# A nanobody against an archease domain

A tyrosine projected from a loop of the target, an archease domain-containing protein from Synergistales, to meet the aromatic side chains of a nanobody. The site also included acidic helical residues and an exposed strand edge.

Target sequence: MPWKELPHTADAGLEIEADSAEGLVLESAKALYSFMFGEFSDLKPDQEDTIKIESLDLLELFVSWLNELLYIYDVRERIFYPRDVSIDLQGMRLSVNGNLCIPPKPVRAIKAVTYGSAEITTKPTWRFRVYLDL

Starting nanobody: QVQLVETGGGLVQPGGSLRLSCAASGFNIAYSQMGWARQVPGKGLEWVSYITYKGSAYYQDSVKGRFTISRDNAKSTVYLQMNSLKPEDTAVYYCATRYHESDDSVLKLSWGQGTQVTVSS

In silico complex, binder last:
Amino acid sequence: MPWKELPHTADAGLEIEADSAEGLVLESAKALYSFMFGEFSDLKPDQEDTIKIESLDLLELFVSWLNELLYIYDVRERIFYPRDVSIDLQGMRLSVNGNLCIPPKPVRAIKAVTYGSAEITTKPTWRFRVYLDL
Amino acid sequence: QVQLVETGGGLVQPGGSLRLSCAASGFNIAYSQMGWARQVPGKGLEWVSYITYKGSAYYQDSVKGRFTISRDNAKSTVYLQMNSLKPEDTAVYYCATRYHESDDSVLKLSWGQGTQVTVSS
């Protein structure tokens, strides 16, 4: 598992590691969904979709990516399962193709992916640490 | 069609307080991330604070404990309460929104015109 749940107080934390920015986008979504749904299999795709996000900085871009996944779950009653990632690190733009899928039964509820105490580093590998408001 | 209008800037002495307001129209702020960025003279634009549609907030380290972001969805307004102001907080402050323009997953980032905050020692 290229991610782990951080040992922390009342809120939960995730730390995700990957070899590239694109990999970190994919692995962070997988980490979020593993936290929300536990182990699950055989997602039922509904339709294709694309997520596009722009920001001023890298950390906010990644936190907004995860909060958009929560938005799609909370508001559209679907999960977005990513397939292809394009990230422009100079312009701080993210474009992700994927499928909307019928969500599995959740094991944990998440109110938000928080921005506080979050950090992202790129050396020696891409690492994203983030906390969840439950 | 999306409009963000900042008010509440001005001149204040170090240690003083200001409350910025951002009136939003043309979209439903209840489902939008709202935020404040600032442009310090001669420097680029940086995030100061932002708040998710569910009320979770972020603050850059230099303003933590001094600034508070809040939202009033009924009035379509976002606030930034700035306490214990320092000369280094002098900047043009911009309200920003990340919103869904349609039912797809494309998030638009829009900006207000800005309001000047000057902290004079």

All structures and binding outcomes here came from a model, not from measurement. Numbering is sequential along each chain rather than by an antibody scheme. Every mutation was in the binder, and each mutant was compared with the baseline, the best design up to that point.

## The helical face and the tyrosine loop

The first mutant changed tyrosine 58 to valine and leucine 107 to phenylalanine. Tyr58, in the CDR2 loop, had rested on the target's loop tyrosine, Tyr115; Leu107, in CDR3, had paired backbones with target Lys52 and touched Ile53 and Glu68. The combination was predicted to weaken binding. Val58 still reached the loop, but Phe107 left target Ile53 for Tyr71, and binder His100 lost its hydrogen bond to target Glu68. The ring may have been too bulky, though neither mutation was isolated.

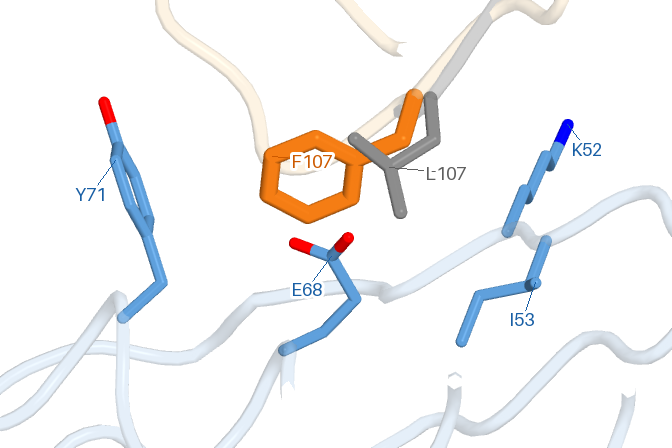
Leucine 107 to phenylalanine, with the old side chain gray, the new one orange, and target Lys52, Ile53, Glu68 and Tyr71 blue. The close-ups each come from a single predicted structure, whose polar contacts are dashed; only those that persist from model to model count as bonds in the text.

Histidine 100 to tyrosine replaced a CDR3 ring that had hydrogen-bonded to target Glu68 and lain against Tyr71. By the model, this mutant was far less likely to bind. No reliable complex emerged, perhaps because the longer tyrosine could not reproduce histidine's bonding geometry.

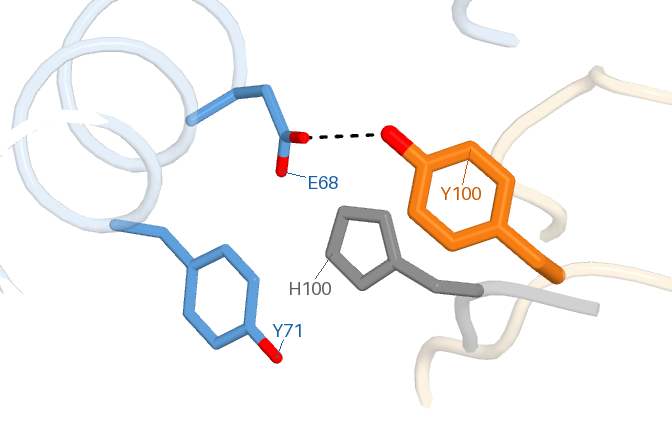
Histidine 100 to tyrosine, beside target Glu68 and Tyr71.

Tyrosine 50 to serine came with arginine 98 to phenylalanine. In CDR2, Tyr50 had touched target Glu60 and Tyr115; in CDR3, Arg98 had formed a salt bridge with target Glu60 and a hydrogen bond to the Glu54 backbone. A weaker binder was expected. Ser50 only grazed the loop, and Phe98 met the glutamate without balancing its charge, so lost packing and lost charge pairing were both plausible causes.

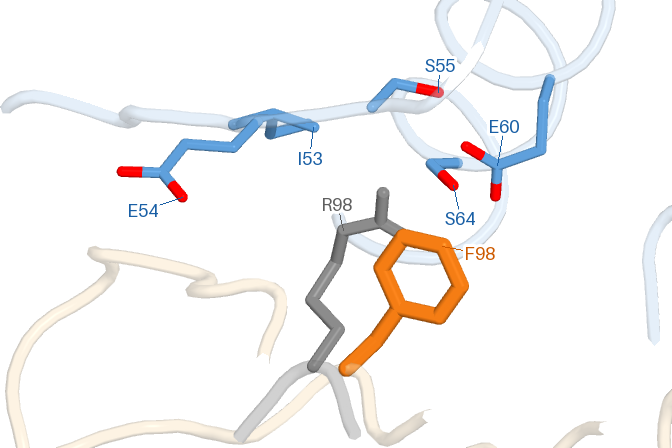
Arginine 98 to phenylalanine, near target Glu54, Glu60 and Ser64.

The next mutant combined tyrosine 50 to aspartate with serine 105 to glycine. Tyr50 had its original contacts, while Ser105, in CDR3, had hydrogen-bonded to target Asp49, Arg76 and the Lys52 backbone and touched Ile51. Predicted binding weakened. Asp50 still met target Tyr115, but Gly105 kept no lasting contact and the nanobody shifted, suggesting the loss of an anchor.

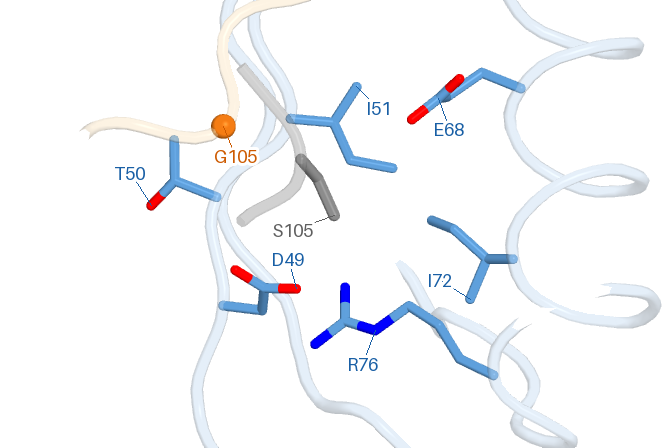
Serine 105 to glycine, with target Asp49, Ile51 and Arg76.

Glutamine 33 to arginine accompanied tyrosine 58 to tryptophan. Gln33, in CDR1, had hydrogen-bonded to target Glu60 and Tyr115, the ring on which binder Tyr58 rested. The model made this mutant less likely to bind. Trp58 preserved the ring contact, but Arg33 formed neither hydrogen bond, possibly because it was too long.

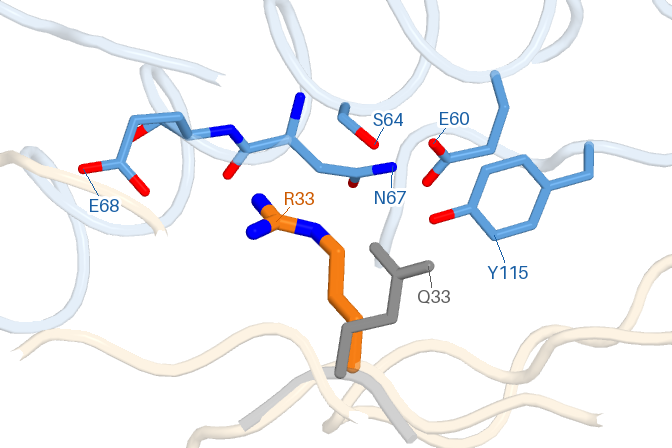
Glutamine 33 to arginine, near target Glu60, Ser64 and Tyr115.

## The strand edge and its neighbouring glutamate

Alanine 57 to threonine was paired with valine 106 to isoleucine. Ala57, in CDR2, had no consistent partner, and Val106, in CDR3, had leaned on target Lys52. Predicted binding was essentially unchanged. So were the contacts, suggesting that the added atoms found little to do.

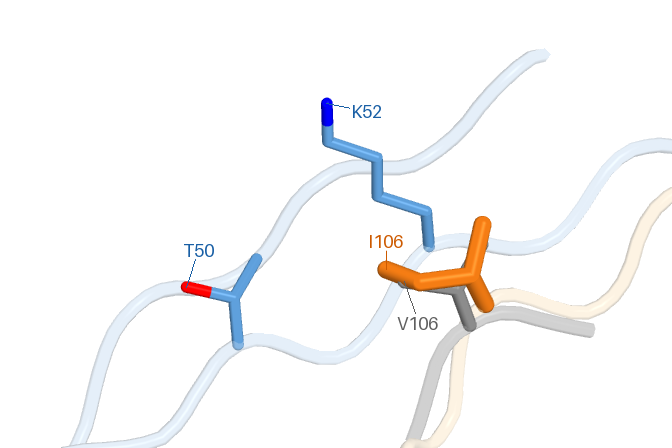
Valine 106 to isoleucine, beside target Thr50 and Lys52.

Arginine 98 to lysine altered the side chain linking target Glu60 and the Glu54 backbone. The mutation was predicted to strengthen binding and entered the baseline. Lys98 kept both interactions and added a hydrogen bond to target Ser64; its compact charged tip may have fitted well among these oxygens.

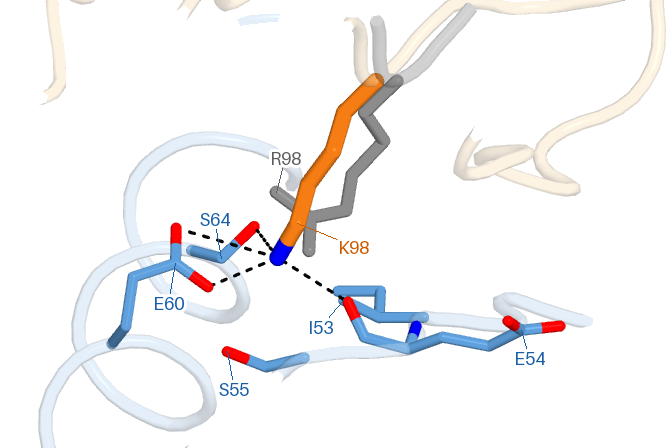
Arginine 98 to lysine, among target Glu54, Glu60 and Ser64.

## CDR2 and the flanks of the site

Lysine 54 to leucine and tyrosine 58 to leucine both fell in CDR2. Lys54 had formed a salt bridge with target Asp74 and lain along Lys111, while binder Tyr58 had met target Tyr115. This mutant was expected to be a weaker binder. Leu54 scarcely reached the aspartate, and Leu58 moved to target Thr114. Either loss could have contributed.

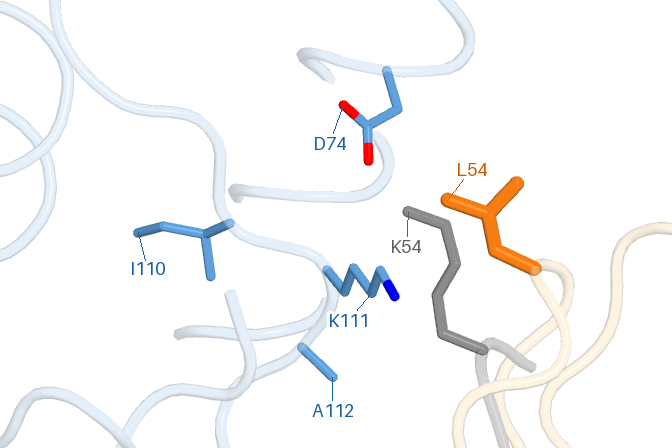
Lysine 54 to leucine, near target Asp74 and Lys111.

In the same loop, tyrosine 53 to threonine joined serine 56 to phenylalanine. Tyr53 had touched target Tyr71 and hydrogen-bonded to Asp74; Ser56 had only brushed target Ala112 and Thr114. Binding became less likely, by the model. Phe56 gained target Lys111, but that apparently could not offset the short Thr53 losing touch with the helix.

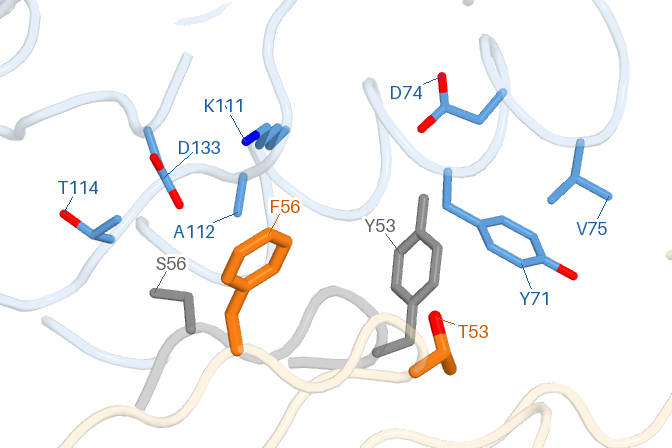
Tyrosine 53 to threonine and serine 56 to phenylalanine, with target Tyr71, Asp74 and Lys111.

Serine 105 to histidine replaced the CDR3 residue bonded to target Asp49 and Arg76. It was predicted to weaken binding. His105 retained the arginine bond and backbone pairing and added packing against target Ile72, but lost the aspartate. A small hydroxyl probably suited this polar niche better.

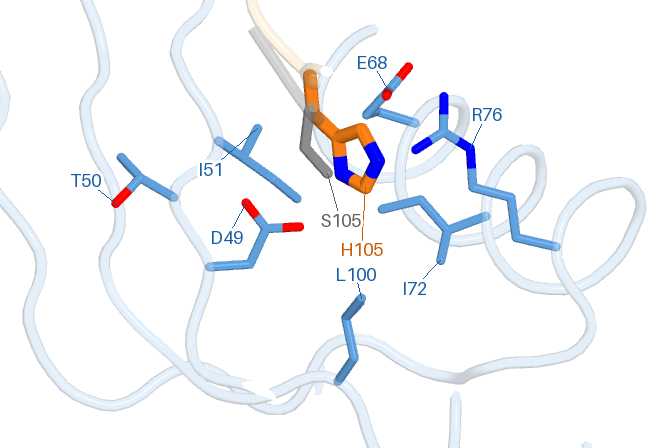
Serine 105 to histidine, among target Asp49, Ile72 and Arg76.

Tyrosine 58 to leucine, now alone, removed a ring from beside target Tyr115. The model predicted weaker binding. Leu58 again settled on target Thr114, suggesting that an aliphatic side chain covered this loop less well. This mutation could therefore explain at least part of the earlier double-leucine result.

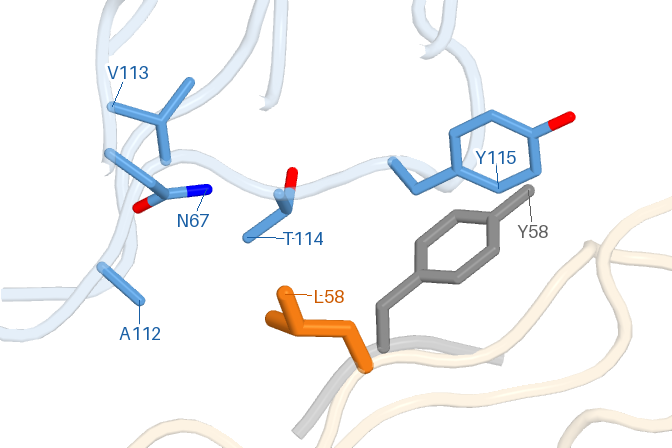
Tyrosine 58 to leucine near target Thr114 and Tyr115, with the old binder overlaid on the new pose.

## The acidic patch

Lysine 98 to proline exchanged the residue bonded to target Glu54, Glu60 and Ser64. A much weaker binder was expected, and the model could not place it with confidence. Proline offers neither charge nor a hydrogen-bond donor, and it may also have distorted the base of CDR3.

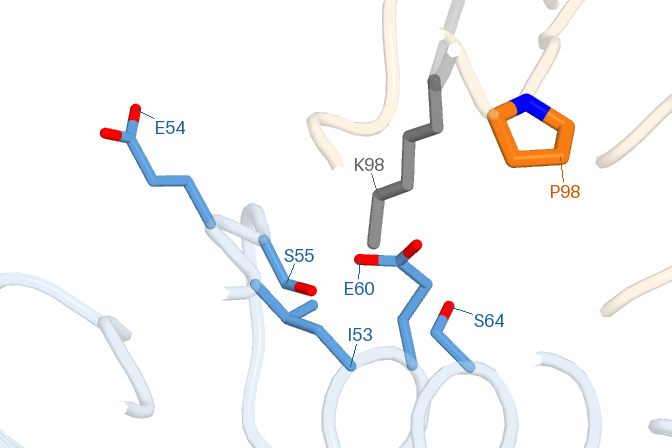
Lysine 98 to proline, with target Glu54, Glu60 and Ser64.

Glutamine 33 to glutamate changed a residue that, in this baseline, only skimmed target Glu60 and Tyr115. The mutant was less likely to bind, according to the model. Glu33 retained just a faint contact with the tyrosine, and repulsion from target Glu60 was a likely reason.

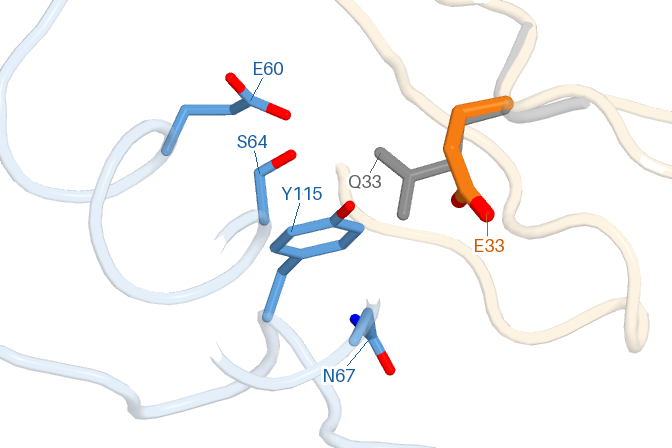
Glutamine 33 to glutamate, near target Glu60 and Tyr115.

## Along CDR3 and across to CDR2

Serine 102 to glycine and aspartate 104 to threonine lay in CDR3. Ser102 had made no persistent contact, and Asp104 had grazed target Arg76. Together they were predicted to strengthen binding, and both were carried forward. Their own contacts stayed the same and did not explain the gain. The loop may have settled differently, since binder Leu107 now touched target Glu68 and binder Leu109 reached target Ser55.

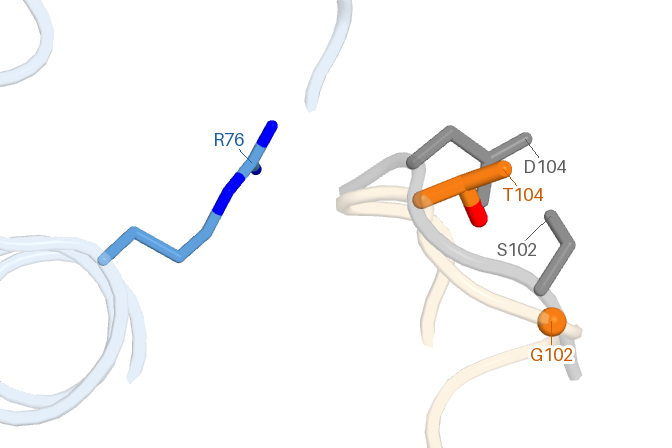
Serine 102 to glycine and aspartate 104 to threonine, with target Arg76.

Valine 106 to isoleucine recurred on this baseline, where the valine still lay against target Lys52. The mutant was about as likely to bind, by the model. Ile106 kept that contact, its extra carbon apparently adding little.

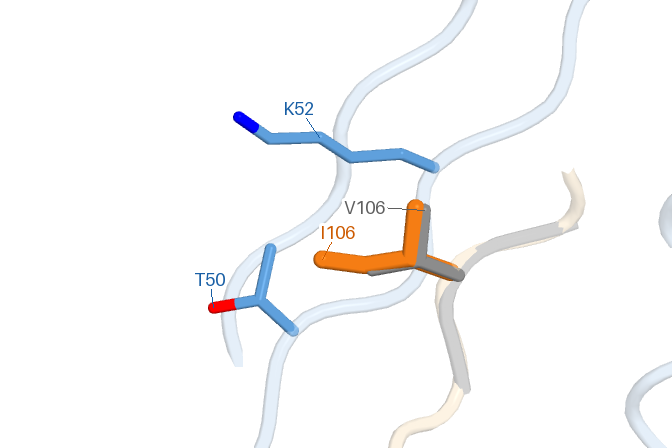
Valine 106 to isoleucine, alongside target Thr50 and Lys52.

Lysine 54 to isoleucine came with serine 56 to lysine. Lys54 had bonded to target Asp74 and the Lys111 backbone, whereas Ser56 had lightly met target Ala112 and Thr114. Expected binding was weaker. Lys56 formed a salt bridge with target Asp133, but Ile54 lost both bonds, suggesting that the new charge pair could not replace the old.

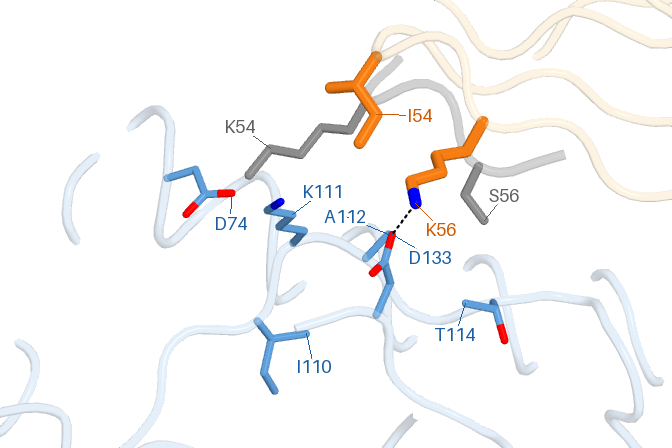
Lysine 54 to isoleucine and serine 56 to lysine, with target Asp74, Lys111 and Asp133.

Lysine 98 to arginine restored the original residue where lysine had engaged target Glu54, Glu60 and Ser64. Predicted binding held about level, and the baseline kept lysine. Arginine now reached the serine too, which may explain why lysine's earlier advantage did not hold in this background.

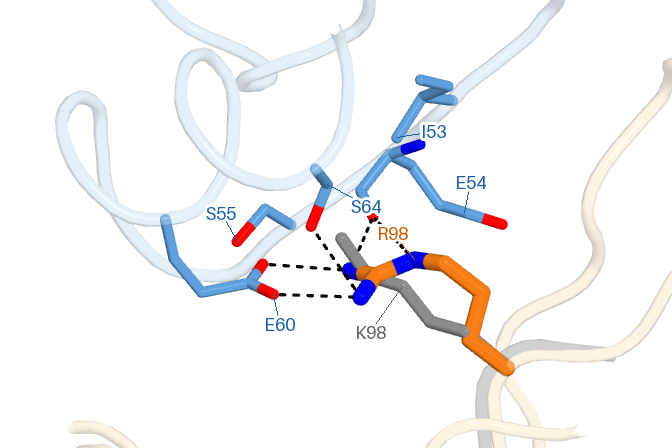
Lysine 98 to arginine, among target Glu54, Glu60 and Ser64.

Serine 56 to tyrosine was combined with leucine 107 to valine. Ser56 had skimmed target Ala112 and Thr114; Leu107 had paired with the target Lys52 backbone and touched Ile53 and Glu68. This mutant was expected to be a stronger binder and became the baseline. Tyr56 lay against target Lys111, while Val107 kept leucine's contacts and extended the backbone pairing to target Glu54. Either could have helped, despite the loss of binder Gln33's hydrogen bonds.

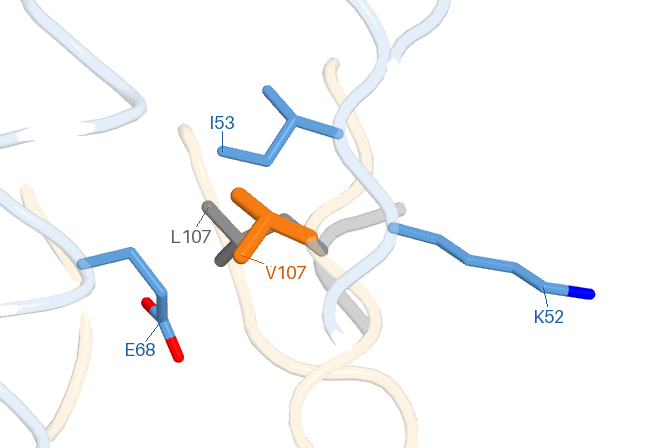
Leucine 107 to valine, beside target Lys52, Ile53 and Glu68.

## The whole interface

That mutant was the best overall. It carried serine 56 to tyrosine, arginine 98 to lysine, serine 102 to glycine, aspartate 104 to threonine and leucine 107 to valine. The model was confident of its interface and made it far more likely to bind than the starting nanobody.

Final sequence: QVQLVETGGGLVQPGGSLRLSCAASGFNIAYSQMGWARQVPGKGLEWVSYITYKGYAYYQDSVKGRFTISRDNAKSTVYLQMNSLKPEDTAVYYCATKYHEGDTSVVKLSWGQGTQVTVSS

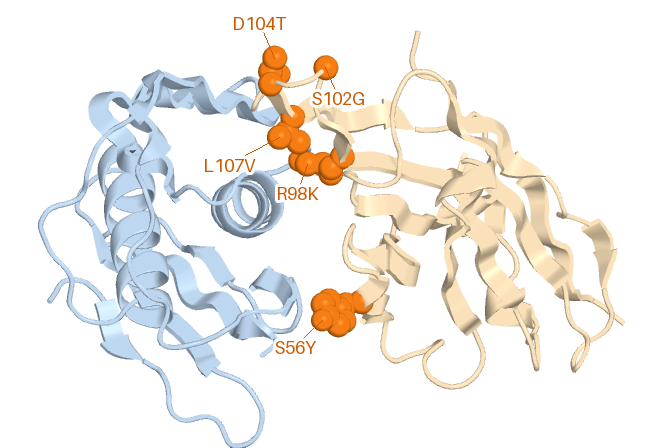
The final complex, with the target pale blue, the binder pale orange and side chains that differ from the start as orange spheres.

In CDR3, the predictions favored lysine or arginine at 98 facing target Glu60, histidine at 100 against target Glu68 and Tyr71, and serine at 105 between target Asp49 and Arg76. Along the target strand they favored backbone pairing and modest aliphatic side chains at binder positions 106 and 107. Gly102, Thr104, Tyr56 and Val107 were supported only as members of pairs.

In CDR2, they favored tyrosine at 58, which in the final model covered target Ala112 and Thr114 and hydrogen-bonded to Asp133. Double mutants also suggested keeping binder Tyr50 and Tyr53, with binder Lys54 opposite target Asp74. The predictions argued against glutamate at binder position 33, leucine at 58 and histidine at 105, and most strongly against proline at 98 or tyrosine at 100.